# Nanobody mutations at a Holliday junction resolvase interface

Target, Holliday junction resolvase: MTKTPSYVLGRAREHSLRYKLIREGWFCIRCQGSAGGMPSANIKPVDLIAVRKGAVSFIQVSKRLNDISDEERKELRRLGRKYGARPVIAYKIGNDWMMKSIR

Starting nanobody (both chains are numbered sequentially, with no antibody numbering scheme): EVQLQESGGGLVQAGGSLRLSCAASGSIAGVKILGWYRQAPGKQREVVAVIFSGGITAYVDSVKGRFTISRDNAKNTVYLQMNSLKPEDTAVYYCNVLNGPNGRMGEWGKGTLVTVSS

Predicted complex (target, then binder):
């Protein structure tokens, strides 16, 4: 089993969830950092912005729920309040995606 | 309620540029999140770019570095500057609010067609 760098695995998880959400009828965009030198969303720790039925969610994607620190959770909540979006942690249990609102 | 109307589409050669405009019927200064979307023939409508009231922007990977979303609150207009256009950018382009005053997306307009020829 080869060890893939964590940033590559994290990016793959974000893409996987984004495509799943799109198939389920969400409008979904990844918030990239400054890679490539172009203006990008700098709303860490938000990984995805997703829209469905008129609601906006700021989603932080992780392997496990407990990988997201208290400080990151506070910032996600703060950004949600600031922009009127639902703060959500997306993580996996087995092969299933779980979505937890932390508001 | 803010109503949005798209314009600026047209036929352009690959490598060219277009600037799309999205005129609002009222003030967009209080709208927290605005976006541009596109729908190619036979495909689902997809988000292309979003802009927050604080000026933060986000783009899908396929247009990052080529497209720029901006807003001019004084003119109640949102723009999409599209550079280095490719045939795969051919689509009907739409603008909409993502988090309007009632917490819902706005109604979809007719869009503006962009055709990029090779």
């Amino acid at each position: 089993m080869t060890k893939t760098p964590s940033y590559v695995l994290g990016r793959a998880r974000e893409h996987s969830l984004r495509y799943k959400l799109i198939r389920e009828g969400w409008f979904c965009i990844r918030c990239q950092g400054s890679a490539g030198g172009m203006p990008s969303a700098n709303i860490k720790p938000v990984d995805l912005i997703a829209v469905r039925k008129g609601a906006v969610s700021f989603i932080q994607v992780s392997k496990r729920l407990n990988d997201i620190s208290d400080e990151e959770r506070k910032e996600l909540r703060r950004l949600g309040r600031k922009y009127g979006a639902r703060p959500v942690i997306a993580y996996k249990i087995g092969n299933d995606w779980m979505m937890k609102s932390i508001r | 309620e803010v109503q949005l109307q798209e314009s600026g589409g047209g036929l352009v050669q690959a490598g060219g540029s277009l600037r799309l405009s999205c005129a609002a019927s009222g003030s967009i200064a209080g709208v927290k999140i605005l976006g541009w979307y596109r729908q190619a023939p036979g495909k689902q409508r997809e988000v292309v770019a979003v802009i927050f009231s604080g000026g933060i922007t986000a783009y899908v990977d396929s247009v990052k570095g080529r497209f720029t979303i901006s807003r001019d609150n004084a003119k109640n207009t949102v723009y999409l500057q599209m550079n280095s256009l490719k045939p795969e950018d051919t689509a009907v382009y739409y603008c909409n609010v993502l988090n309007g005053p009632n917490g819902r997306m706005g109604e979809w307009g007719k869009g503006t067609l962009v055709t990029v020829s090779s």

All structures and binding effects described here are computed predictions rather than measurements.

## G54A + Y59K

The starting nanobody is the first template. In its CDR2, G54 has no consistent contact with the target, and Y59 only grazes target I29, R30 and P39. The design is a poorer predicted binder and is set aside. It cannot be placed reliably on the target, and the marginal contacts of the original residues do not explain the decline.

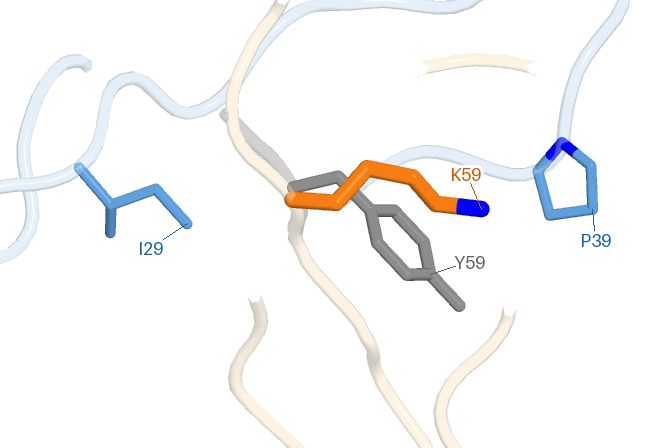
Y59K near target I29 and P39, with the variant overlaid on the template's pose and the old side chain in gray, the new one in orange and target residues in blue. These views use one predicted model apiece and draw its polar contacts as dashes; the description keeps to bonds found in a majority of the models.

## F52W + R104E

Binder F52, in CDR2, rests against a hydrophobic patch formed by target I43, I49, F58 and Y83. Binder R104, in CDR3, brushes target G54. Together the mutations are predicted to impair binding severely, and the template is unchanged. No dependable binding mode emerges. Tryptophan may be too large for the patch, but its effect cannot be separated from the charge reversal at 104.

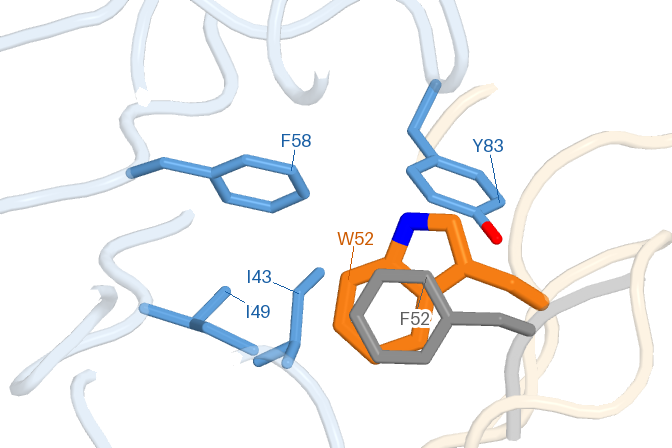
F52W beside target I43, I49, F58 and Y83.

## I33Y + I56F

Binder I33, in CDR1, contacts target V56 and F58, while binder I56, in CDR2, contacts target A41 and I43. The design is expected to be a much weaker binder and is dropped. Its position on the target is uncertain. Both mutations put a rigid ring in place of an aliphatic side chain, so crowding at either site is plausible.

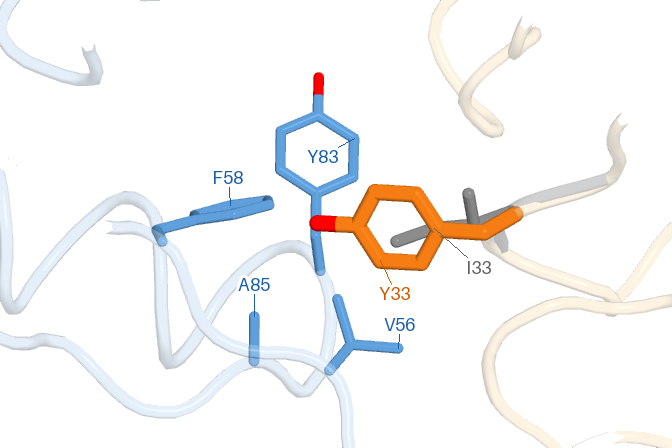
I33Y near target V56, F58, Y83 and A85, with the variant overlaid on the template's pose.

## I56A + M105D

Binder I56 again starts against target A41 and I43, and M105 in CDR3 lies across target F27, V51 and G54. The modelled interface deteriorates sharply, so neither mutation is kept. The complex has no well-defined arrangement. Alanine removes hydrophobic surface and aspartate brings a charge next to nonpolar residues, and either could be costly.

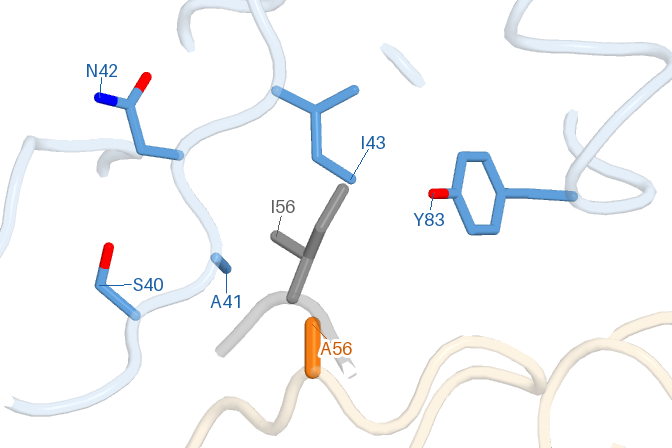
I56A beside target S40, A41, N42, I43 and Y83.

## F52L

This mutation replaces the CDR2 phenylalanine that touches target I43, I49, F58 and Y83. It is predicted to improve binding, and the design becomes the template. Binder L52 retains a clear contact only with target Y83, and binder M105 loses its contact with target G54. The shrinking contact area does not account for the gain. One possibility is that a smaller, still hydrophobic side chain lets the two surfaces meet with less strain.

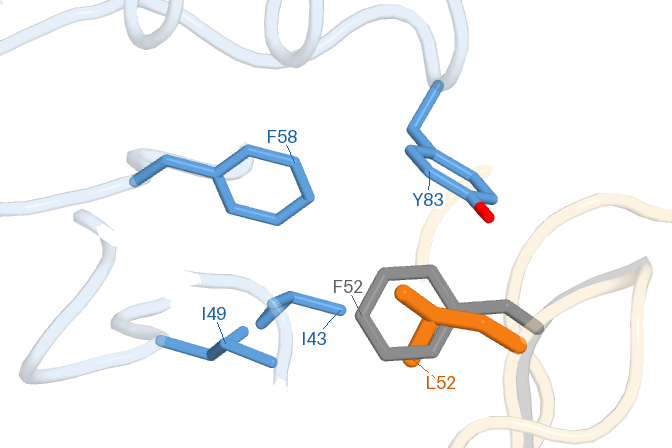
F52L beside target I43, I49, F58 and Y83.

## S53K

Binder S53, in CDR2, makes only glancing contact with target Y83. Lysine here is computed to be strongly unfavorable and is not adopted. The backbone of binder K53 forms a hydrogen bond to target Y83, but binder I33 loses target F58 and binder M105 loses target V51. These hydrophobic losses may outweigh the new bond, although it is unclear how the mutation causes them.

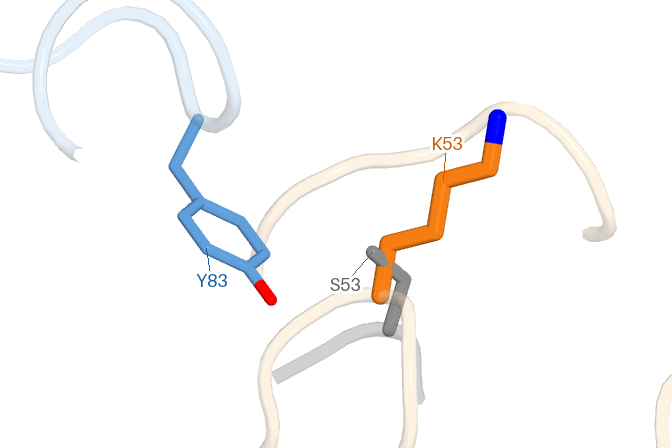
S53K next to target Y83.

## I56L + L98Y

In the template, binder I56 touches target I43, and L98 in CDR3 touches target V51. The design is a far poorer predicted binder and is discarded. The nanobody shifts on the target. Binder L56 reaches target Y83 as well as I43, binder Y98 stays on target V51, and binder L52 gains target F58. However, binder K32, I33 and N99 separate from target Y83, F58 and V56, respectively. The altered shape at either position may push the loops out of register.

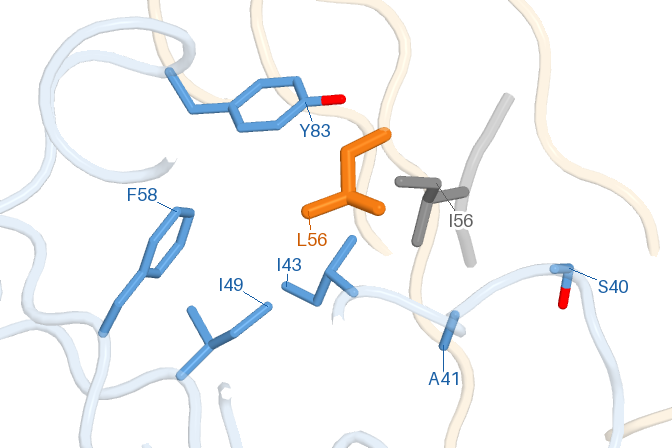
I56L among target S40, A41, I43, I49, F58 and Y83.

## N99G + G103T

Binder N99, in CDR3, lies against target V56 and hydrogen-bonds to the backbone of target Y83 and G84. Binder G103 skims target G54 and A55. The pair is predicted to impair binding substantially and is left behind. Binder G99 keeps only a faint contact with target V56, and T103 has no regular partner. Loss of the hydrogen bonds is a likely contributor, though moving a glycine from one position to another may also change the loop's preferred shape.

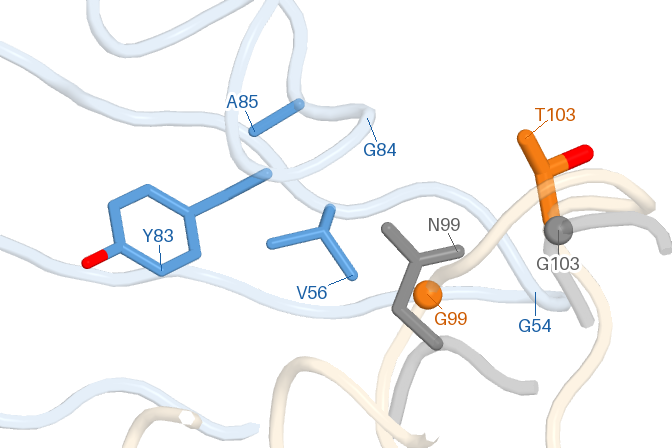
N99G + G103T near target G54, V56, Y83, G84 and A85.

## N102D + M105Q

Both positions are in CDR3, where N102 has no lasting target contact and M105 lies on target F27 and V51. The modelled interface improves, and the design becomes the template, carrying F52L with it. Binder Q105 trades the nonpolar contacts for hydrogen bonds to the backbone of target R52 and G54, and binder I56 gains target N42. D102 remains out of contact.

Glutamine has about the reach of methionine and ends in an amide, which suits exposed backbone groups. It is the more evident source of the gain, but the mutations are not tested separately, and D102 could act through loop shape or attraction to this basic target.

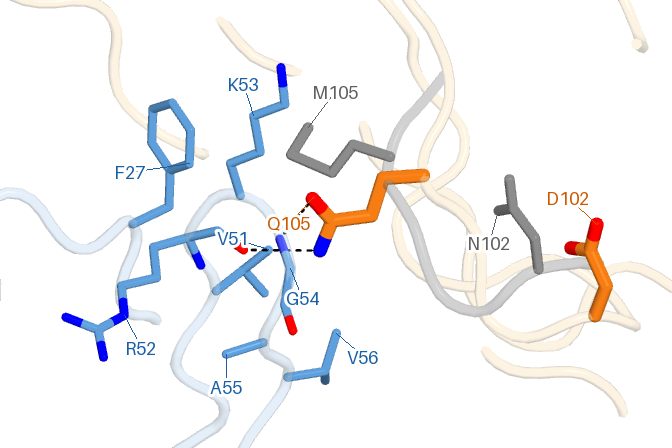
M105Q + N102D, shown with target F27, V51, R52, K53, G54, A55 and V56.

## N99R + R104E

Binder N99 still contacts target V56 and bonds to the backbone of target Y83 and G84, while binder R104 has no persistent contact. This design is expected to be a much weaker binder, and the template stands. The pose moves, leaving binder R99 with a main-chain hydrogen bond to target G54 and E104 with no partner.

Binder I33 switches from target F58 to V56, and binder L52 and I56 gain target F58 and Y83, respectively. Binder K32 loses target Y83, and framework Y37 loses target F27. Arginine may be too long for the site that asparagine fills, although R104E could share responsibility.

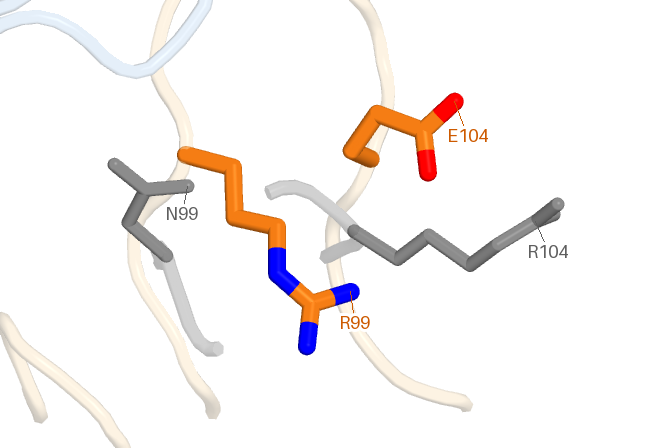
N99R + R104E, with the template overlaid on the variant's pose and no target residue near enough to be drawn.

## N99S

Here the asparagine that touches target V56 and bonds to the backbone of target Y83 and G84 is replaced alone. The mutation is computed to be favorable and joins the template. Binder S99 keeps the bond to the Y83 backbone and gives up the other contacts. Binder Q105 gains a contact with target K53 and a hydrogen bond to the backbone of target A55, while framework D61 loses a hydrogen bond to target H15. A shorter polar side chain may preserve the anchor at Y83 while letting CDR3 settle closer to the target around Q105.

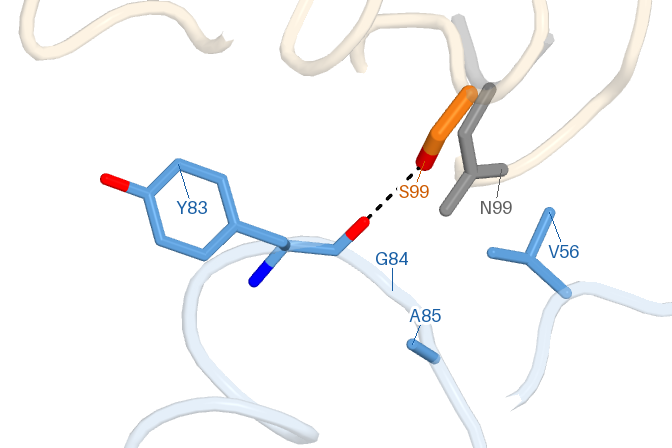
N99S beside target V56, Y83, G84 and A85.

## S99Y

The template's S99 hydrogen-bonds to the backbone of target Y83. With tyrosine in its place, the modelled interface deteriorates markedly, so serine stays. Binder Y99 spreads over target G54, A55 and V56 and bonds to the backbone of target G84. Binder I33 gains target V56 but loses F58 and Y83, and framework R45 loses target F27. The ring appears to make its own contacts at the expense of the surrounding fit.

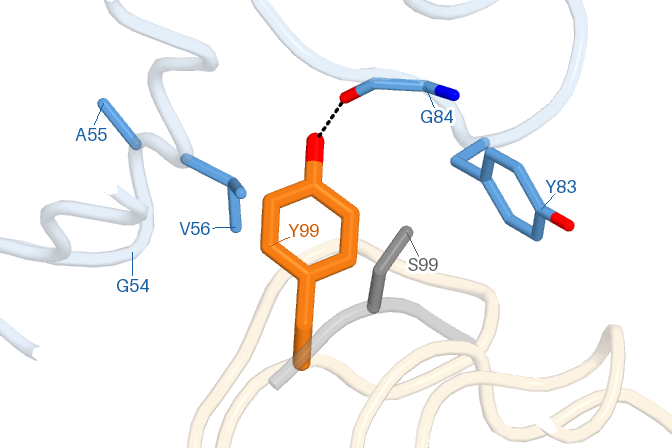
S99Y among target G54, A55, V56, Y83 and G84.

## S53R

Binder S53 remains in only light contact with target Y83. Arginine leaves predicted binding essentially unchanged and is not carried forward. The backbone of binder R53 hydrogen-bonds to target Y83, as that of lysine does in the S53K design, but without the losses elsewhere. Length and positive charge alone therefore cannot explain the lysine result. The two mutations are made on different templates, which may matter.

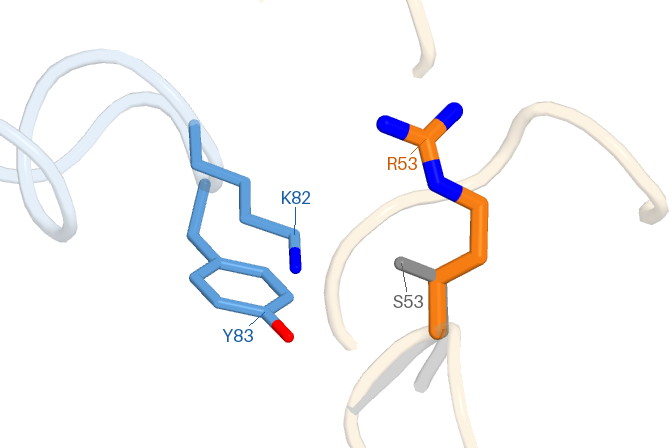
S53R near target K82 and Y83.

## K32R

Binder K32, in CDR1, lies against target Y83. The mutation is computed to be about neutral, and the template keeps lysine. Binder R32 preserves the Y83 contact and adds a hydrogen bond to the backbone of target R81. Either long, basic side chain seems able to cover the tyrosine, and the added bond may gain little over hydrogen bonding to water.

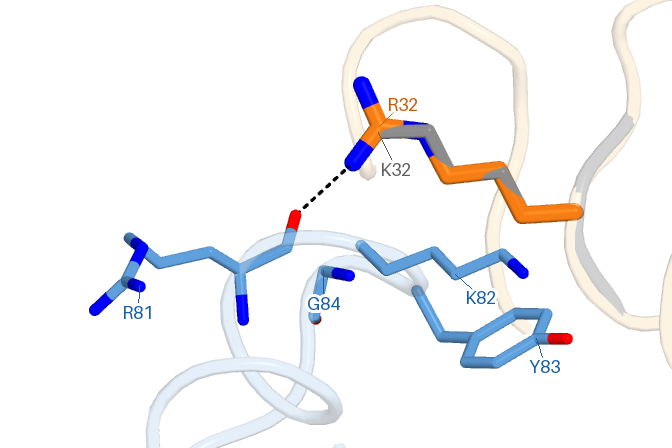
K32R beside target R81, K82, Y83 and G84.

## I56L + S99D

Binder I56 contacts target N42 and I43, and binder S99 bonds to the backbone of target Y83. The combination is predicted to impair binding greatly and is rejected. The nanobody adopts a different pose, with binder L56 against target I43, F58 and Y83 and binder D99 only brushing target G54.

A charged aspartate cannot donate a hydrogen bond to a backbone carbonyl as serine can, which may release the anchor. However, both designs containing I56L change pose, so leucine may also contribute.

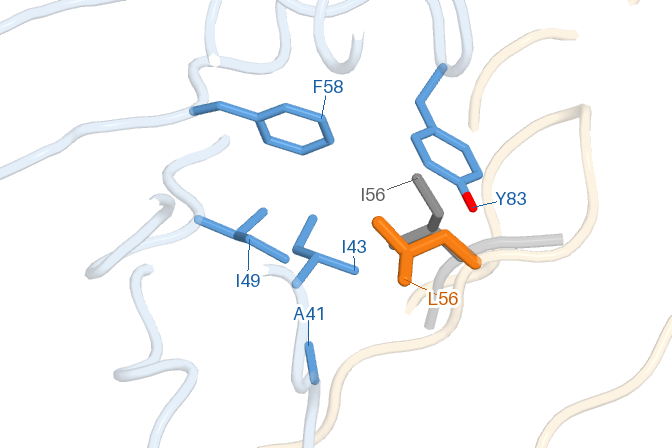
I56L near target A41, I43, I49, F58 and Y83, with the template overlaid on the variant's pose.

## L98F

Binder L98 sits against target V51, on one of the target's strands. The phenylalanine design is a much poorer predicted binder, and leucine is retained. Binder F98 still touches V51, but more distant contacts disappear: binder I56 with target N42, binder V60 with target I29, and the salt bridge between binder D61 and target R30. A ring here may prop the surfaces apart, which would also fit the result for the design containing L98Y.

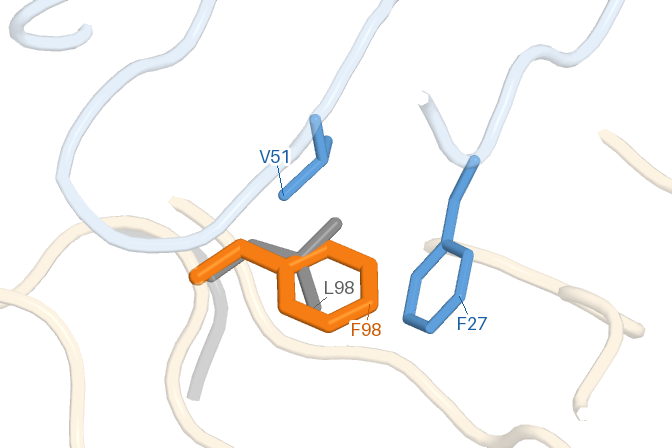
L98F beside target F27 and V51.

## A29S

Binder A29, in CDR1, has no consistent contact with the target. The design is expected to bind about as well as the template, which stays in place. Binder S29 is likewise out of contact, so the added hydroxyl probably has nothing on the target to engage.

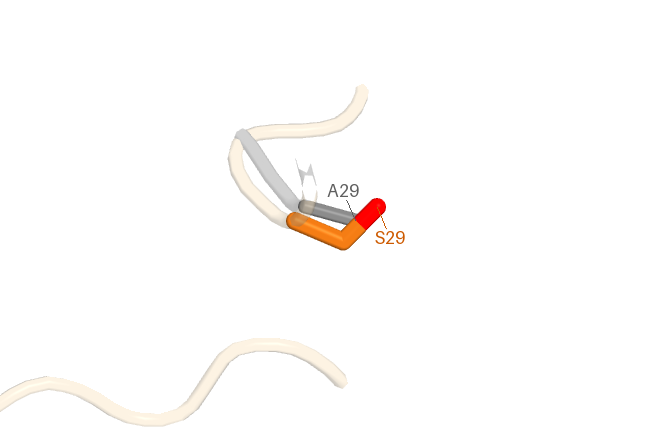
A29S, with no target residue near enough to be drawn.

## G54N + S99L

Binder G54 grazes target Y83, and binder S99 hydrogen-bonds to that residue's backbone. The pair is computed to be highly unfavorable and is not kept. No reliable placement on the target is found. Leucine cannot make serine's side-chain hydrogen bond, and asparagine adds bulk to the CDR2 turn, so either mutation could be responsible.

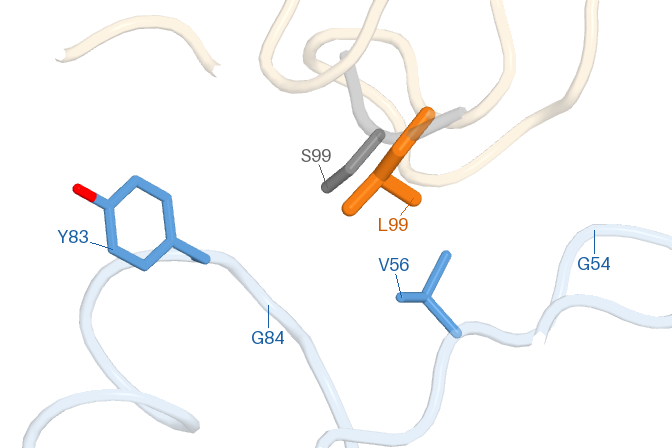
S99L among target G54, V56, Y83 and G84.

## G54L

The same CDR2 glycine, in slight contact with target Y83, is now mutated alone. The design is expected to be a far weaker binder, and the template is unchanged. Binder L54 reaches target K82, but binder R45 loses target F27, binder V60 loses target I29, and binder Q105 loses its bond to the backbone of target R52. A side chain here may displace the nanobody or strain a turn that suits glycine, consistent with the paired designs containing G54A and G54N.

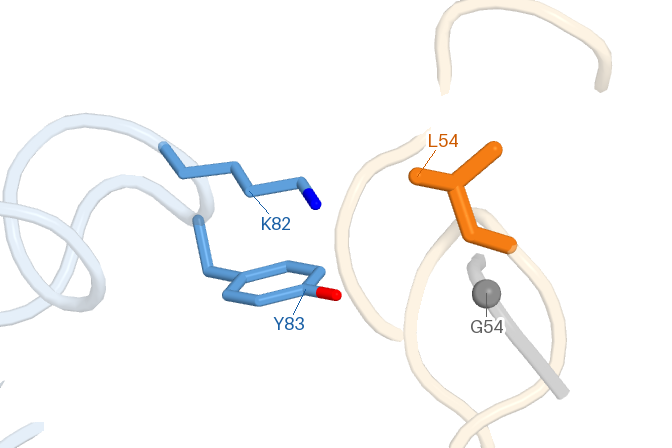
G54L next to target K82 and Y83.

## The resulting design

The best design overall carries F52L + N99S + N102D + M105Q. It is expected to be a much stronger binder than the starting nanobody, and its interface is modelled with confidence.

Final sequence: EVQLQESGGGLVQAGGSLRLSCAASGSIAGVKILGWYRQAPGKQREVVAVILSGGITAYVDSVKGRFTISRDNAKNTVYLQMNSLKPEDTAVYYCNVLSGPDGRQGEWGKGTLVTVSS

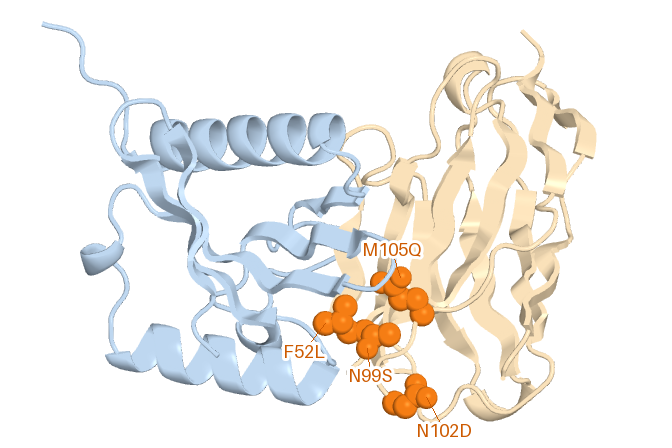
The final complex, with the target in pale blue, the binder in pale orange and the side chains that differ from the start as orange spheres.

## What the predictions favor against this target

The predictions favor broad coverage of the target's strands, much of it by the nanobody framework. Binder Y37, R45, V47 and W108 surround target F27, and binder V47, V50, A58 and V60 cover target I29. Binder D61 forms a salt bridge with target R30. None of these binder positions is mutated, so their role is inferred from the models. They suggest largely nonpolar surface over F27 and I29 and an acidic partner for R30.

Around target I43, F58 and Y83, medium-sized aliphatic side chains are favored: isoleucine at binder 33 and 56, and leucine rather than phenylalanine at 52. The evidence at 33 and 56 comes only from paired mutations. Binder 32 can cover target Y83 with lysine or arginine, and binder 98 meets target V51 best with leucine.

Exposed target backbone appears to suit neutral hydrogen-bonding side chains of the appropriate length. Serine at binder 99 reaches target Y83, and glutamine at binder 105, introduced together with D102, reaches target R52, G54 and A55.

The predictions argue against aromatic bulk at binder 98 and 99 and against replacing the glycine at binder 54. They also give little reason to pursue an extra local contact at the cost of existing ones, since several designs that make this trade are much poorer predicted binders.